# Tuning a helical minibinder against a CopG family protein

The surface this binder covers is mostly loop and strand. One loop offers a tryptophan and a phenylalanine, another a proline and a methionine, and a nearby stretch of strand and turn exposes backbone groups for hydrogen bonding. The target is a ribbon-helix-helix protein of the CopG family, from the Terrabacteria group, and the binder is a helical minibinder of 71 residues. All structures and outcomes here are computed predictions, not laboratory measurements.

Target sequence: MARPKKDDARDIVYKVRLNEEEDRILTEASEWTEQAKSEVFRKALLDYYKAVKVSKYISDSDMEASGWAFDHISQQRIITCPYADCEDDFAVDFSDYSEEQDSEGPMGYRCEHIFDTSEIECPSCGRMIHASGVISEYPLGAYEYENIKIEMEEE

Starting binder sequence: SREERRRRKRKELSEQYQRKVEELRQHYARLVAEAMANGEPQAVVDRYYAEFQEELQALKREFMPEYDAIQ

Backbone model:
């Protein structure tokens, strides 16, 4: 019986034309490594991708596209709905609401991520939540302290 | 003056540690980029961030007493 298809199935095909020198290089690499030419292509693609990605990442300090930053700590927290008849736990990313206050210290910059918002909605009960506080890092990327207050929204 | 010497020593130490922080940041940036290029699971990337966090905190703990002790 046929085995289930694996997550890494190779279903995509590209045609590549080679000149004589490129064909010689591919053939020699295949012979030297004792790998099929298709395996040589896949390895070369991966190696080239790694080189380009590393170069792009190092030269690009904008972390927004990655959703992950080495020069800022995560502002994502699990909070408990403050309404006594709900108390559901859910994730909030305070970076959607915070403003930064920067200062310079002897080991580098401090960044305080300050928020005061009533725009959070509990996904379980649908009621609005007021959140205020600060998440601080110093130097950038190192957690320093936080103070987060979660309250029922007033009418 | 003595106050100028103290400020200079503190500035030199600050610059040394700021370089160490930047080198650490670059090191982990390369590790993450390499993990992504290799198709590693997200858990590997998350582990690198946790390690970076720990090493940054260790540098901070090393730096602050030395900085405060400069006369």
């Amino acid at each position: 019986m046929a085995r289930p298809k694996k997550d890494d199935a190779r279903d995509i095909v590209y045609k590549v034309r080679l000149n004589e020198e490129e064909d010689r290089i591919l053939t020699e690499a295949s012979e030297w490594t004792e790998q099929a030419k298709s395996e040589v292509f896949r390895k070369a693609l991966l190696d080239y991708y790694k080189a380009v990605k590393v170069s792009k990442y190092i030269s690009d300090s904008d972390m927004e596209a990655s959703g992950w930053a080495f020069d800022h700590i995560s502002q994502q927290r699990i909070i408990t709905c403050p309404y006594a008849d709900c108390e559901d736990d859910f994730a909030v990313d305070f970076s959607d609401y915070s403003e930064e206050q920067d200062s310079e210290g002897p080991m580098g910059y401090r960044c305080e991520h300050i928020f005061d918002t009533s725009e959070i909605e509990c996904p379980s009960c649908g009621r609005m939540i007021h959140a205020s506080g600060v998440i601080s890092e110093y130097p950038l990327g190192a957690y320093e302290y936080e103070n987060i207050k979660i309250e029922m929204e007033e009418e | 003056s003595r106050e100028e010497r103290r400020r200079r020593k503190r500035k030199e130490l600050s610059e040394q540690y700021q370089r160490k922080v930047e080198e650490l940041r670059q090191h982990y940036a390369r590790l993450v980029a390499e993990a992504m290029a290799n198709g590693e699971p997200q858990a590997v990337v998350d582990r690198y961030y946790a390690e970076f966090q720990e090493e940054l905190q260790a540098l901070k703990r090393e730096f602050m007493p030395e900085y405060d002790a400069i006369q």

Each step makes one or two substitutions in the incumbent, the best design so far, and compares the variant with it.

## Step 1: Y28I+A29V

Y28I+A29V leaves predicted affinity about the same. Both original residues sit in the binder's first helix and rest against target F70. Neither replacement keeps a steady contact, the binder shifts, and its R25 loses a hydrogen bond to the backbone of target L140. The contacts do not explain why these losses cost so little. The starting design remains the incumbent.

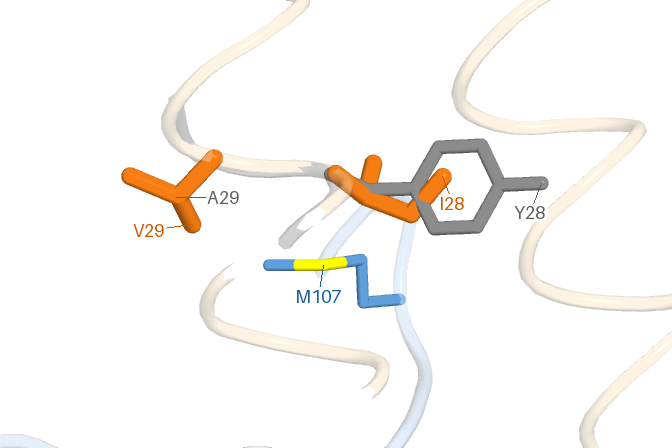
Y28I+A29V with target M107, the old binder overlaid on the new pose; old side chains are gray, new ones orange and target residues blue. Dashes in these pictures mark polar contacts in a single prediction; only those that persist from model to model count as bonds in the text.

## Step 2: Y67N

Y67N is predicted to bind far more weakly. In the binder's second helix, Y67 lies against target P106, and with asparagine there the model finds no reliable placement for the binder. Aromatic rings pair well with proline, and a small polar amide probably cannot supply the same surface.

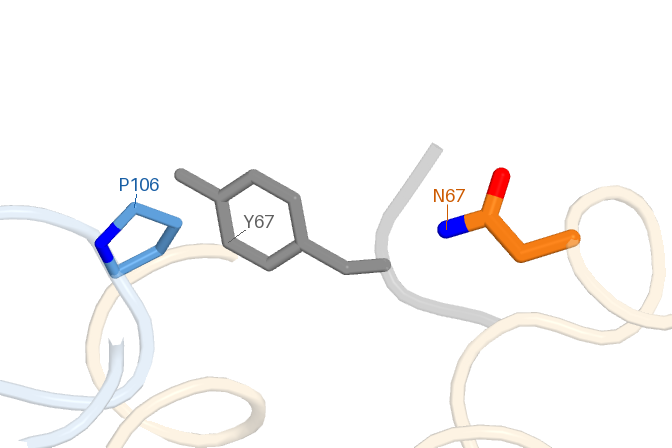
Y67N beside target P106, with the variant overlaid on the earlier pose.

## Step 3: Y49I

With Y49I, the modelled interface deteriorates sharply. This second-helix tyrosine nestles against target W68 and F70, whereas the isoleucine variant has no well-defined binding mode. Hydrophobicity alone seems insufficient here: the target's aromatic pair may need the reach and flat face of a ring.

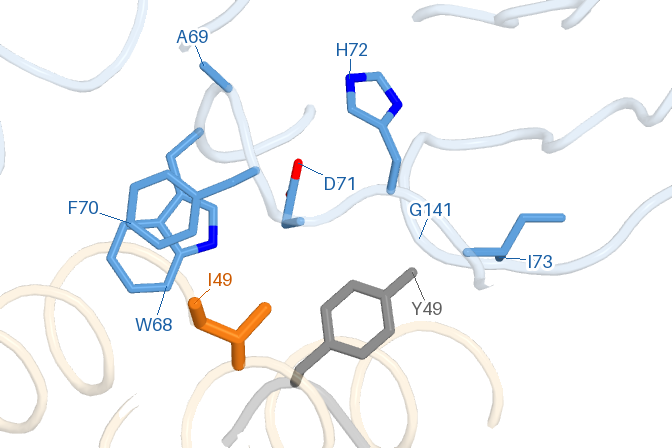
Y49I among target residues including W68, F70 and G141.

## Step 4: R25H+A37R

The calculation is essentially indifferent to R25H+A37R, so the incumbent stays. From the first helix, R25 hydrogen-bonds to the backbone of target F70 and L140 and leans on F70 and D71. Histidine only grazes the latter pair, the binder moves, and its Y28 leaves target F70. Binder position 37 makes no lasting contact before or after. Whether A37R offsets the losses indirectly cannot be told from this pairing.

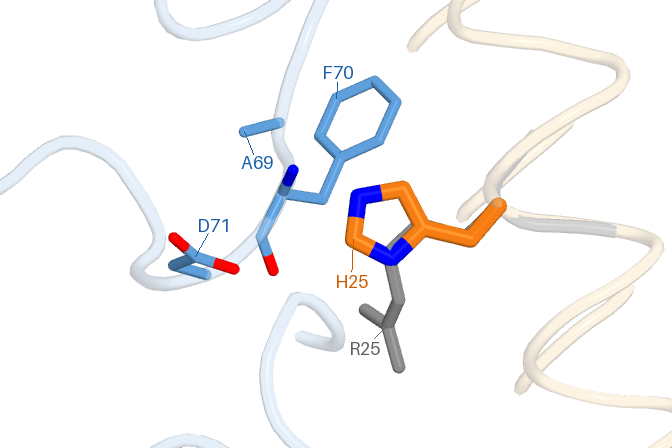
R25H near target A69, F70 and D71, with the old binder overlaid on the new pose.

## Step 5: Q57M

Q57M is strongly disfavored by the calculation. Binder Q57, in the second helix, hydrogen-bonds to the backbone of target Y143, while the methionine variant cannot be placed with confidence. Methionine is similar in length but lacks the amide, so losing that polar link is a plausible cause.

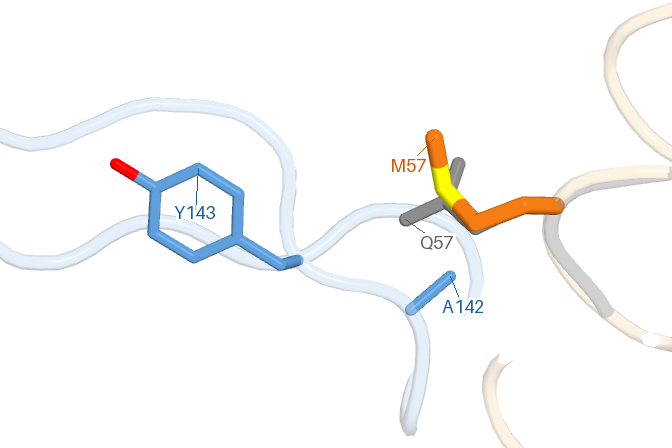
Q57M beside target A142 and Y143, with the variant overlaid on the earlier pose.

## Step 6: Y17F

Y17F is predicted to bind more tightly and becomes the incumbent. The first-helix ring keeps its contact with target M107 and now also meets P139. As the pose adjusts, binder M64 reaches target M107, and binder K60 gains a hydrogen bond to the backbone of target Y143 while giving up its packing against Y138. Removing the hydroxyl probably lets the ring settle more comfortably on this nonpolar patch.

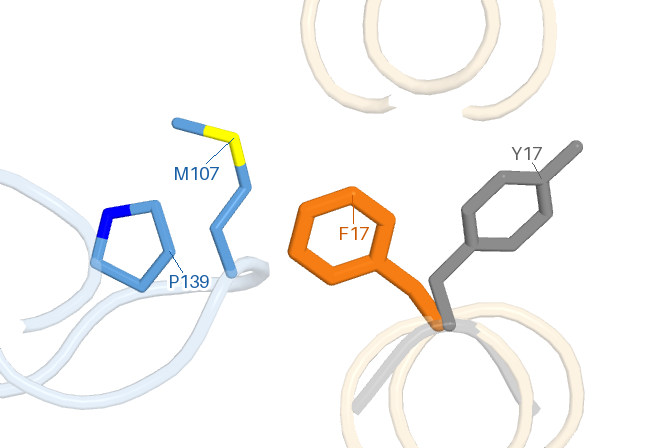
Y17F with target M107 and P139, the old binder overlaid on the new pose.

## Step 7: A29E

Predicted affinity decreases steeply with A29E. The alanine sits against target F70, and glutamate leaves the binder without a dependable pose. Valine was tolerated here alongside Y28I, so the likely trouble is charge or extra length next to the target's ring.

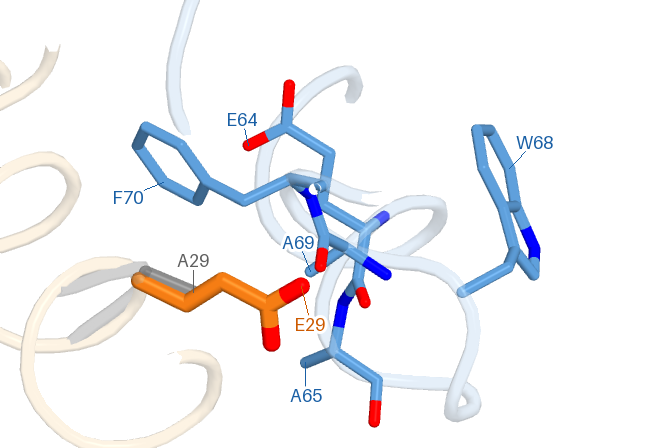
A29E near target E64, W68 and F70, with the variant overlaid on the earlier pose.

## Step 8: E22W+D46N

E22W+D46N is favored by the calculation, and both substitutions join Y17F in the incumbent. Neither position 22 in the first helix nor position 46 in the second touches the target steadily, before or after. The visible gain is elsewhere, between binder Q53 and target A142. Removing negative charges might help against an acidic target, but the contacts offer little explanation, and neither substitution can be credited alone.

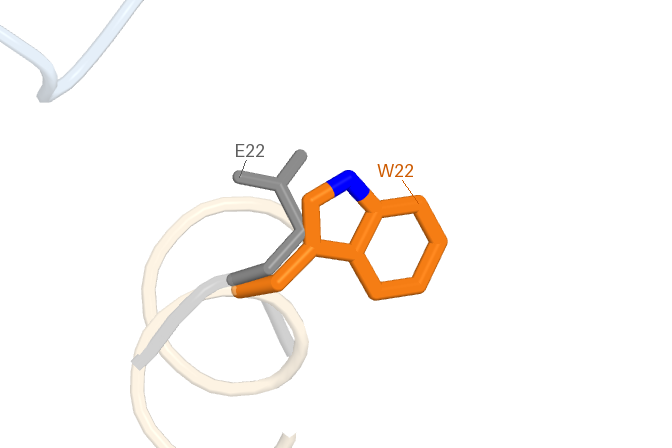
E22W, with the old binder overlaid on the new pose and no target residue close enough to draw.

## Step 9: Q53E+K60V

Q53E+K60V is predicted to bind much more weakly. Both residues tie the second helix to the target's backbone: Q53 hydrogen-bonds to target G141 and Y143, and K60 to target Y138 and Y143. The lysine also lies along target M107 and P139. No convincing complex emerges for the variant. Glutamate cannot donate hydrogen bonds as glutamine does, and valine is short and nonpolar, so either could be responsible.

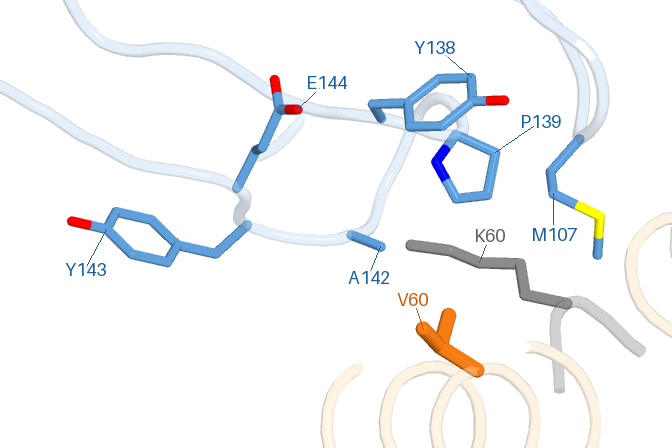
K60V among target residues including M107, Y138, P139 and Y143.

## Step 10: F17W+R25D

The modelled interface deteriorates severely with F17W+R25D. Binder F17 had covered target M107 and P139, and R25 had reached the backbone of target F70 and L140; now the binder's position is uncertain. Tryptophan may be too bulky, and aspartate is a poor partner for backbone carbonyls, but their effects cannot be separated.

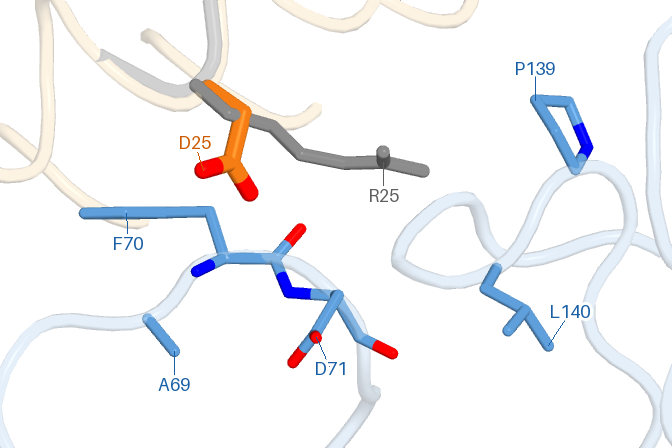
R25D near target F70, D71 and L140, with the variant overlaid on the earlier pose.

## Step 11: R25F

R25F brings a large decrease in predicted affinity. In a shifted pose, phenylalanine lies against target W68, A69 and F70, but arginine's hydrogen bonds to the backbone of target F70 and L140 are gone. Histidine also lost those bonds in step 4 with little net effect, so the wholly nonpolar ring or the particular shift may contribute.

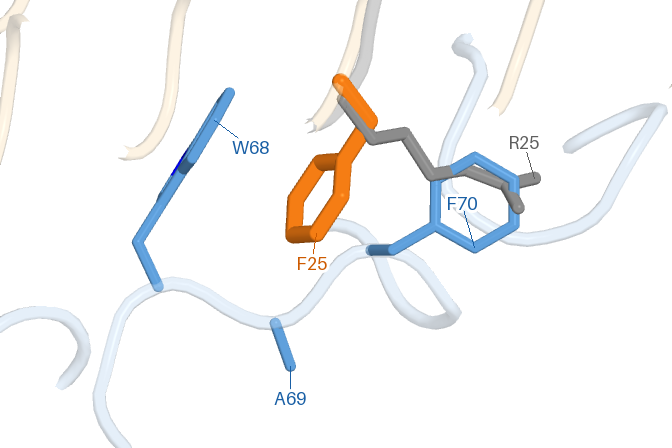
R25F with target W68, A69 and F70, the old binder overlaid on the new pose.

## Step 12: L56Y

The calculation heavily disfavors L56Y. Leucine, in the second helix, touches target A142. Tyrosine keeps that contact, adds target P139 and G141, and hydrogen-bonds to the backbone of L140, while binder Y49 picks up target I58. On the first helix, however, Q18 loses its packing against target M107 and G108, as R25 does against target F70. The larger ring may gain its local contacts at the expense of the neighboring helix's fit.

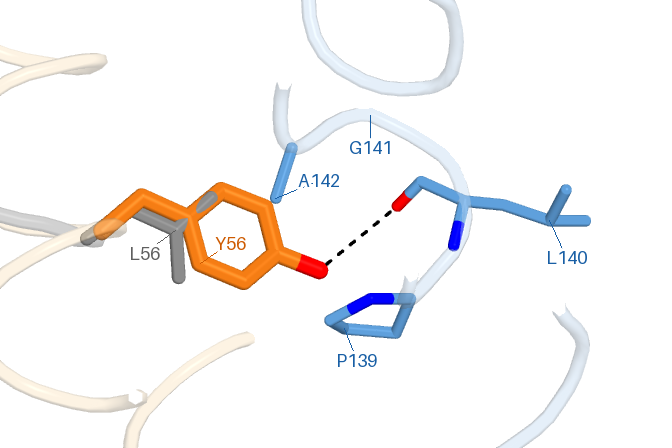
L56Y with target P139, L140, G141 and A142, the old binder overlaid on the new pose.

## Step 13: K60F

With K60F, the design is predicted to bind far more weakly. Lysine lays its carbon chain against target M107 and P139 and offers its amino group to the backbone of target Y138 and Y143. Phenylalanine could imitate only the nonpolar part of that job, which may be why the model cannot settle on a pose.

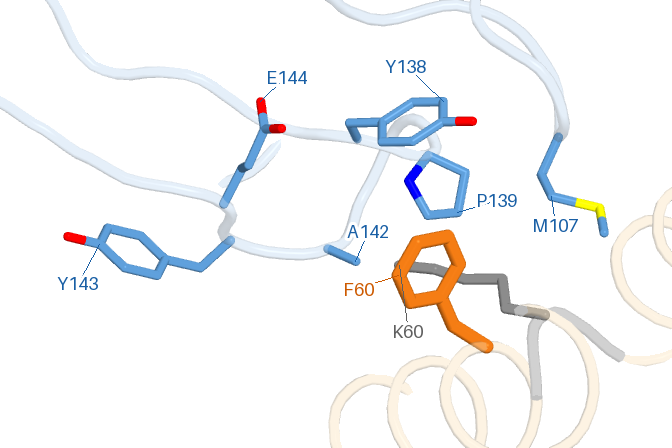
K60F with nearby target residues including M107, Y138, P139 and Y143.

## Step 14: L56I

The modelled interface improves with L56I, which is carried forward in the incumbent. Isoleucine touches target A142 just as leucine did, while binder Q53 loses its contact with that residue. These contacts do not account for the gain. A differently branched side chain of the same size may simply fit the space better.

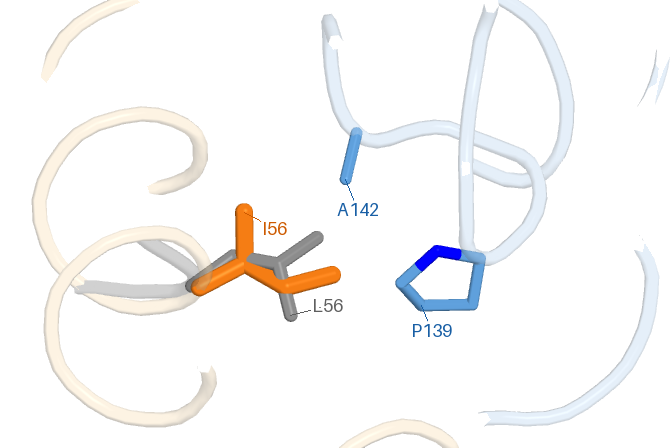
L56I with target P139 and A142, the old binder overlaid on the new pose.

## Step 15: K60W

K60W greatly decreases predicted affinity. Where lysine linked target M107 and P139 with the backbone of Y138 and Y143, tryptophan yields no trustworthy arrangement. Its ring can donate a hydrogen bond, but it probably lacks the slim shape, flexibility or charge that suits this spot.

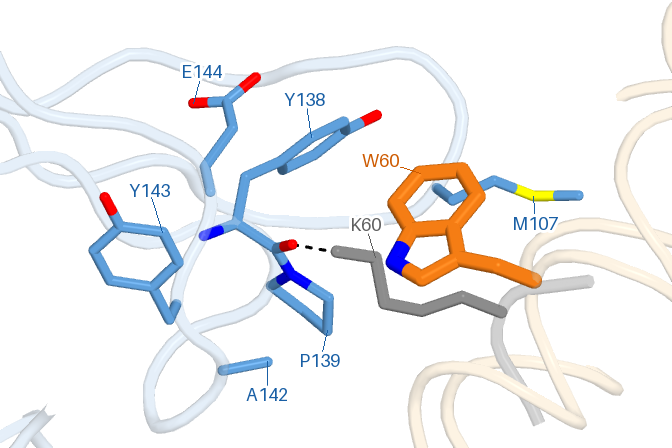
K60W shown with target residues including M107, Y138, Y143 and E144.

## Step 16: A33F+Q57W

A33F+Q57W is disfavored by a wide margin in the calculation. First-helix position 33 has no steady contact in either the incumbent or the variant. W57 retains a hydrogen bond to the backbone of target Y143, and binder S14 gains packing against target P106. The contacts leave this result unexplained, and either bulky replacement could be the cause.

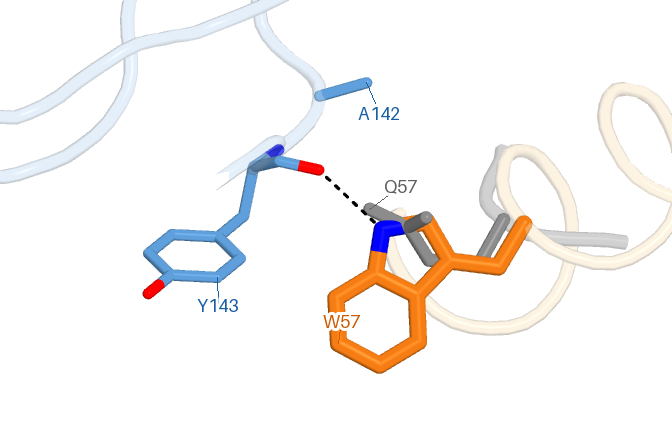
Q57W beside target A142 and Y143.

## Step 17: Q18A+R25E

Predicted affinity decreases sharply with Q18A+R25E, and the incumbent stands. In the first helix, Q18 hydrogen-bonds to the backbone of target P106 and rests on M107 and G108; alanine keeps none of this. E25 still touches target F70 but loses arginine's backbone hydrogen bonds and its contact with target D71, which may repel it. Both substitutions remove interactions, so neither can take the blame alone.

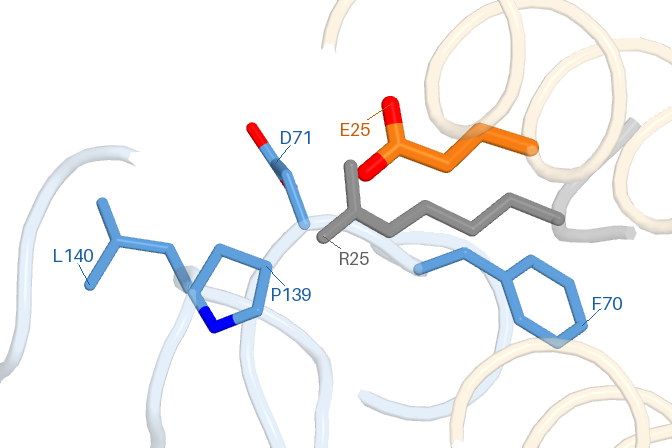
R25E with target F70, D71, P139 and L140.

## The final design

The best design of the series carries Y17F+E22W+D46N+L56I. It is predicted to bind far more tightly than the starting design, and its interface is modelled with confidence.

Final binder sequence: SREERRRRKRKELSEQFQRKVWELRQHYARLVAEAMANGEPQAVVNRYYAEFQEEIQALKREFMPEYDAIQ

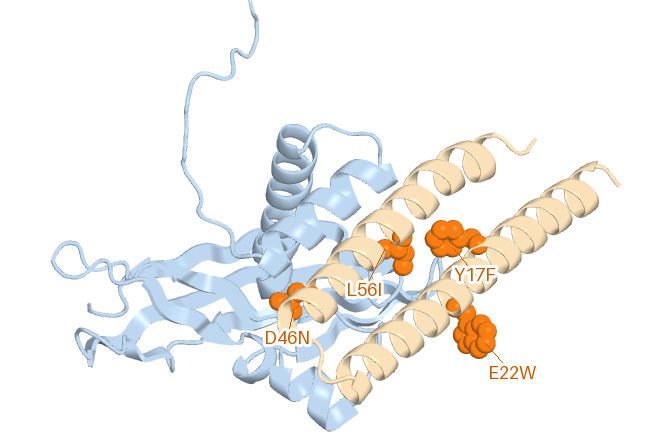
The final complex, with the target pale blue, the binder pale orange and the side chains of Y17F+E22W+D46N+L56I as orange spheres.

## What this target wants from a binder

The predictions favor nonpolar cover for the target's exposed hydrophobic patches. Binder F17, V21, F63, M64 and Y67 gather around target P106, M107 and P139, with phenylalanine preferred to tyrosine at 17 and tyrosine much preferred to asparagine at 67. Binder Y28, A29, V32, M36, Y49 and F52 cover target W68 and F70. There, position 49 appears to need its aromatic ring, and position 29 a small, uncharged side chain.

They also favor long, slender hydrogen-bond donors that reach the target's backbone: binder Q18, R25, Q53, Q57 and K60. The case is clearest for K60, where every replacement tried is strongly disfavored, while Q18 and Q53 were changed only in pairs. At binder position 56, facing target A142, compact isoleucine does best. W22 and N46 are favored together, although neither makes steady contact.

The calculations argue against large aromatics at binder positions 56 and 60, phenylalanine at 25 and methionine at 57. Every variant that puts a new acidic residue in the interface also fares badly, though most carry a second substitution. Extra local contacts are no guarantee of higher predicted affinity, especially when the other helix loses its fit.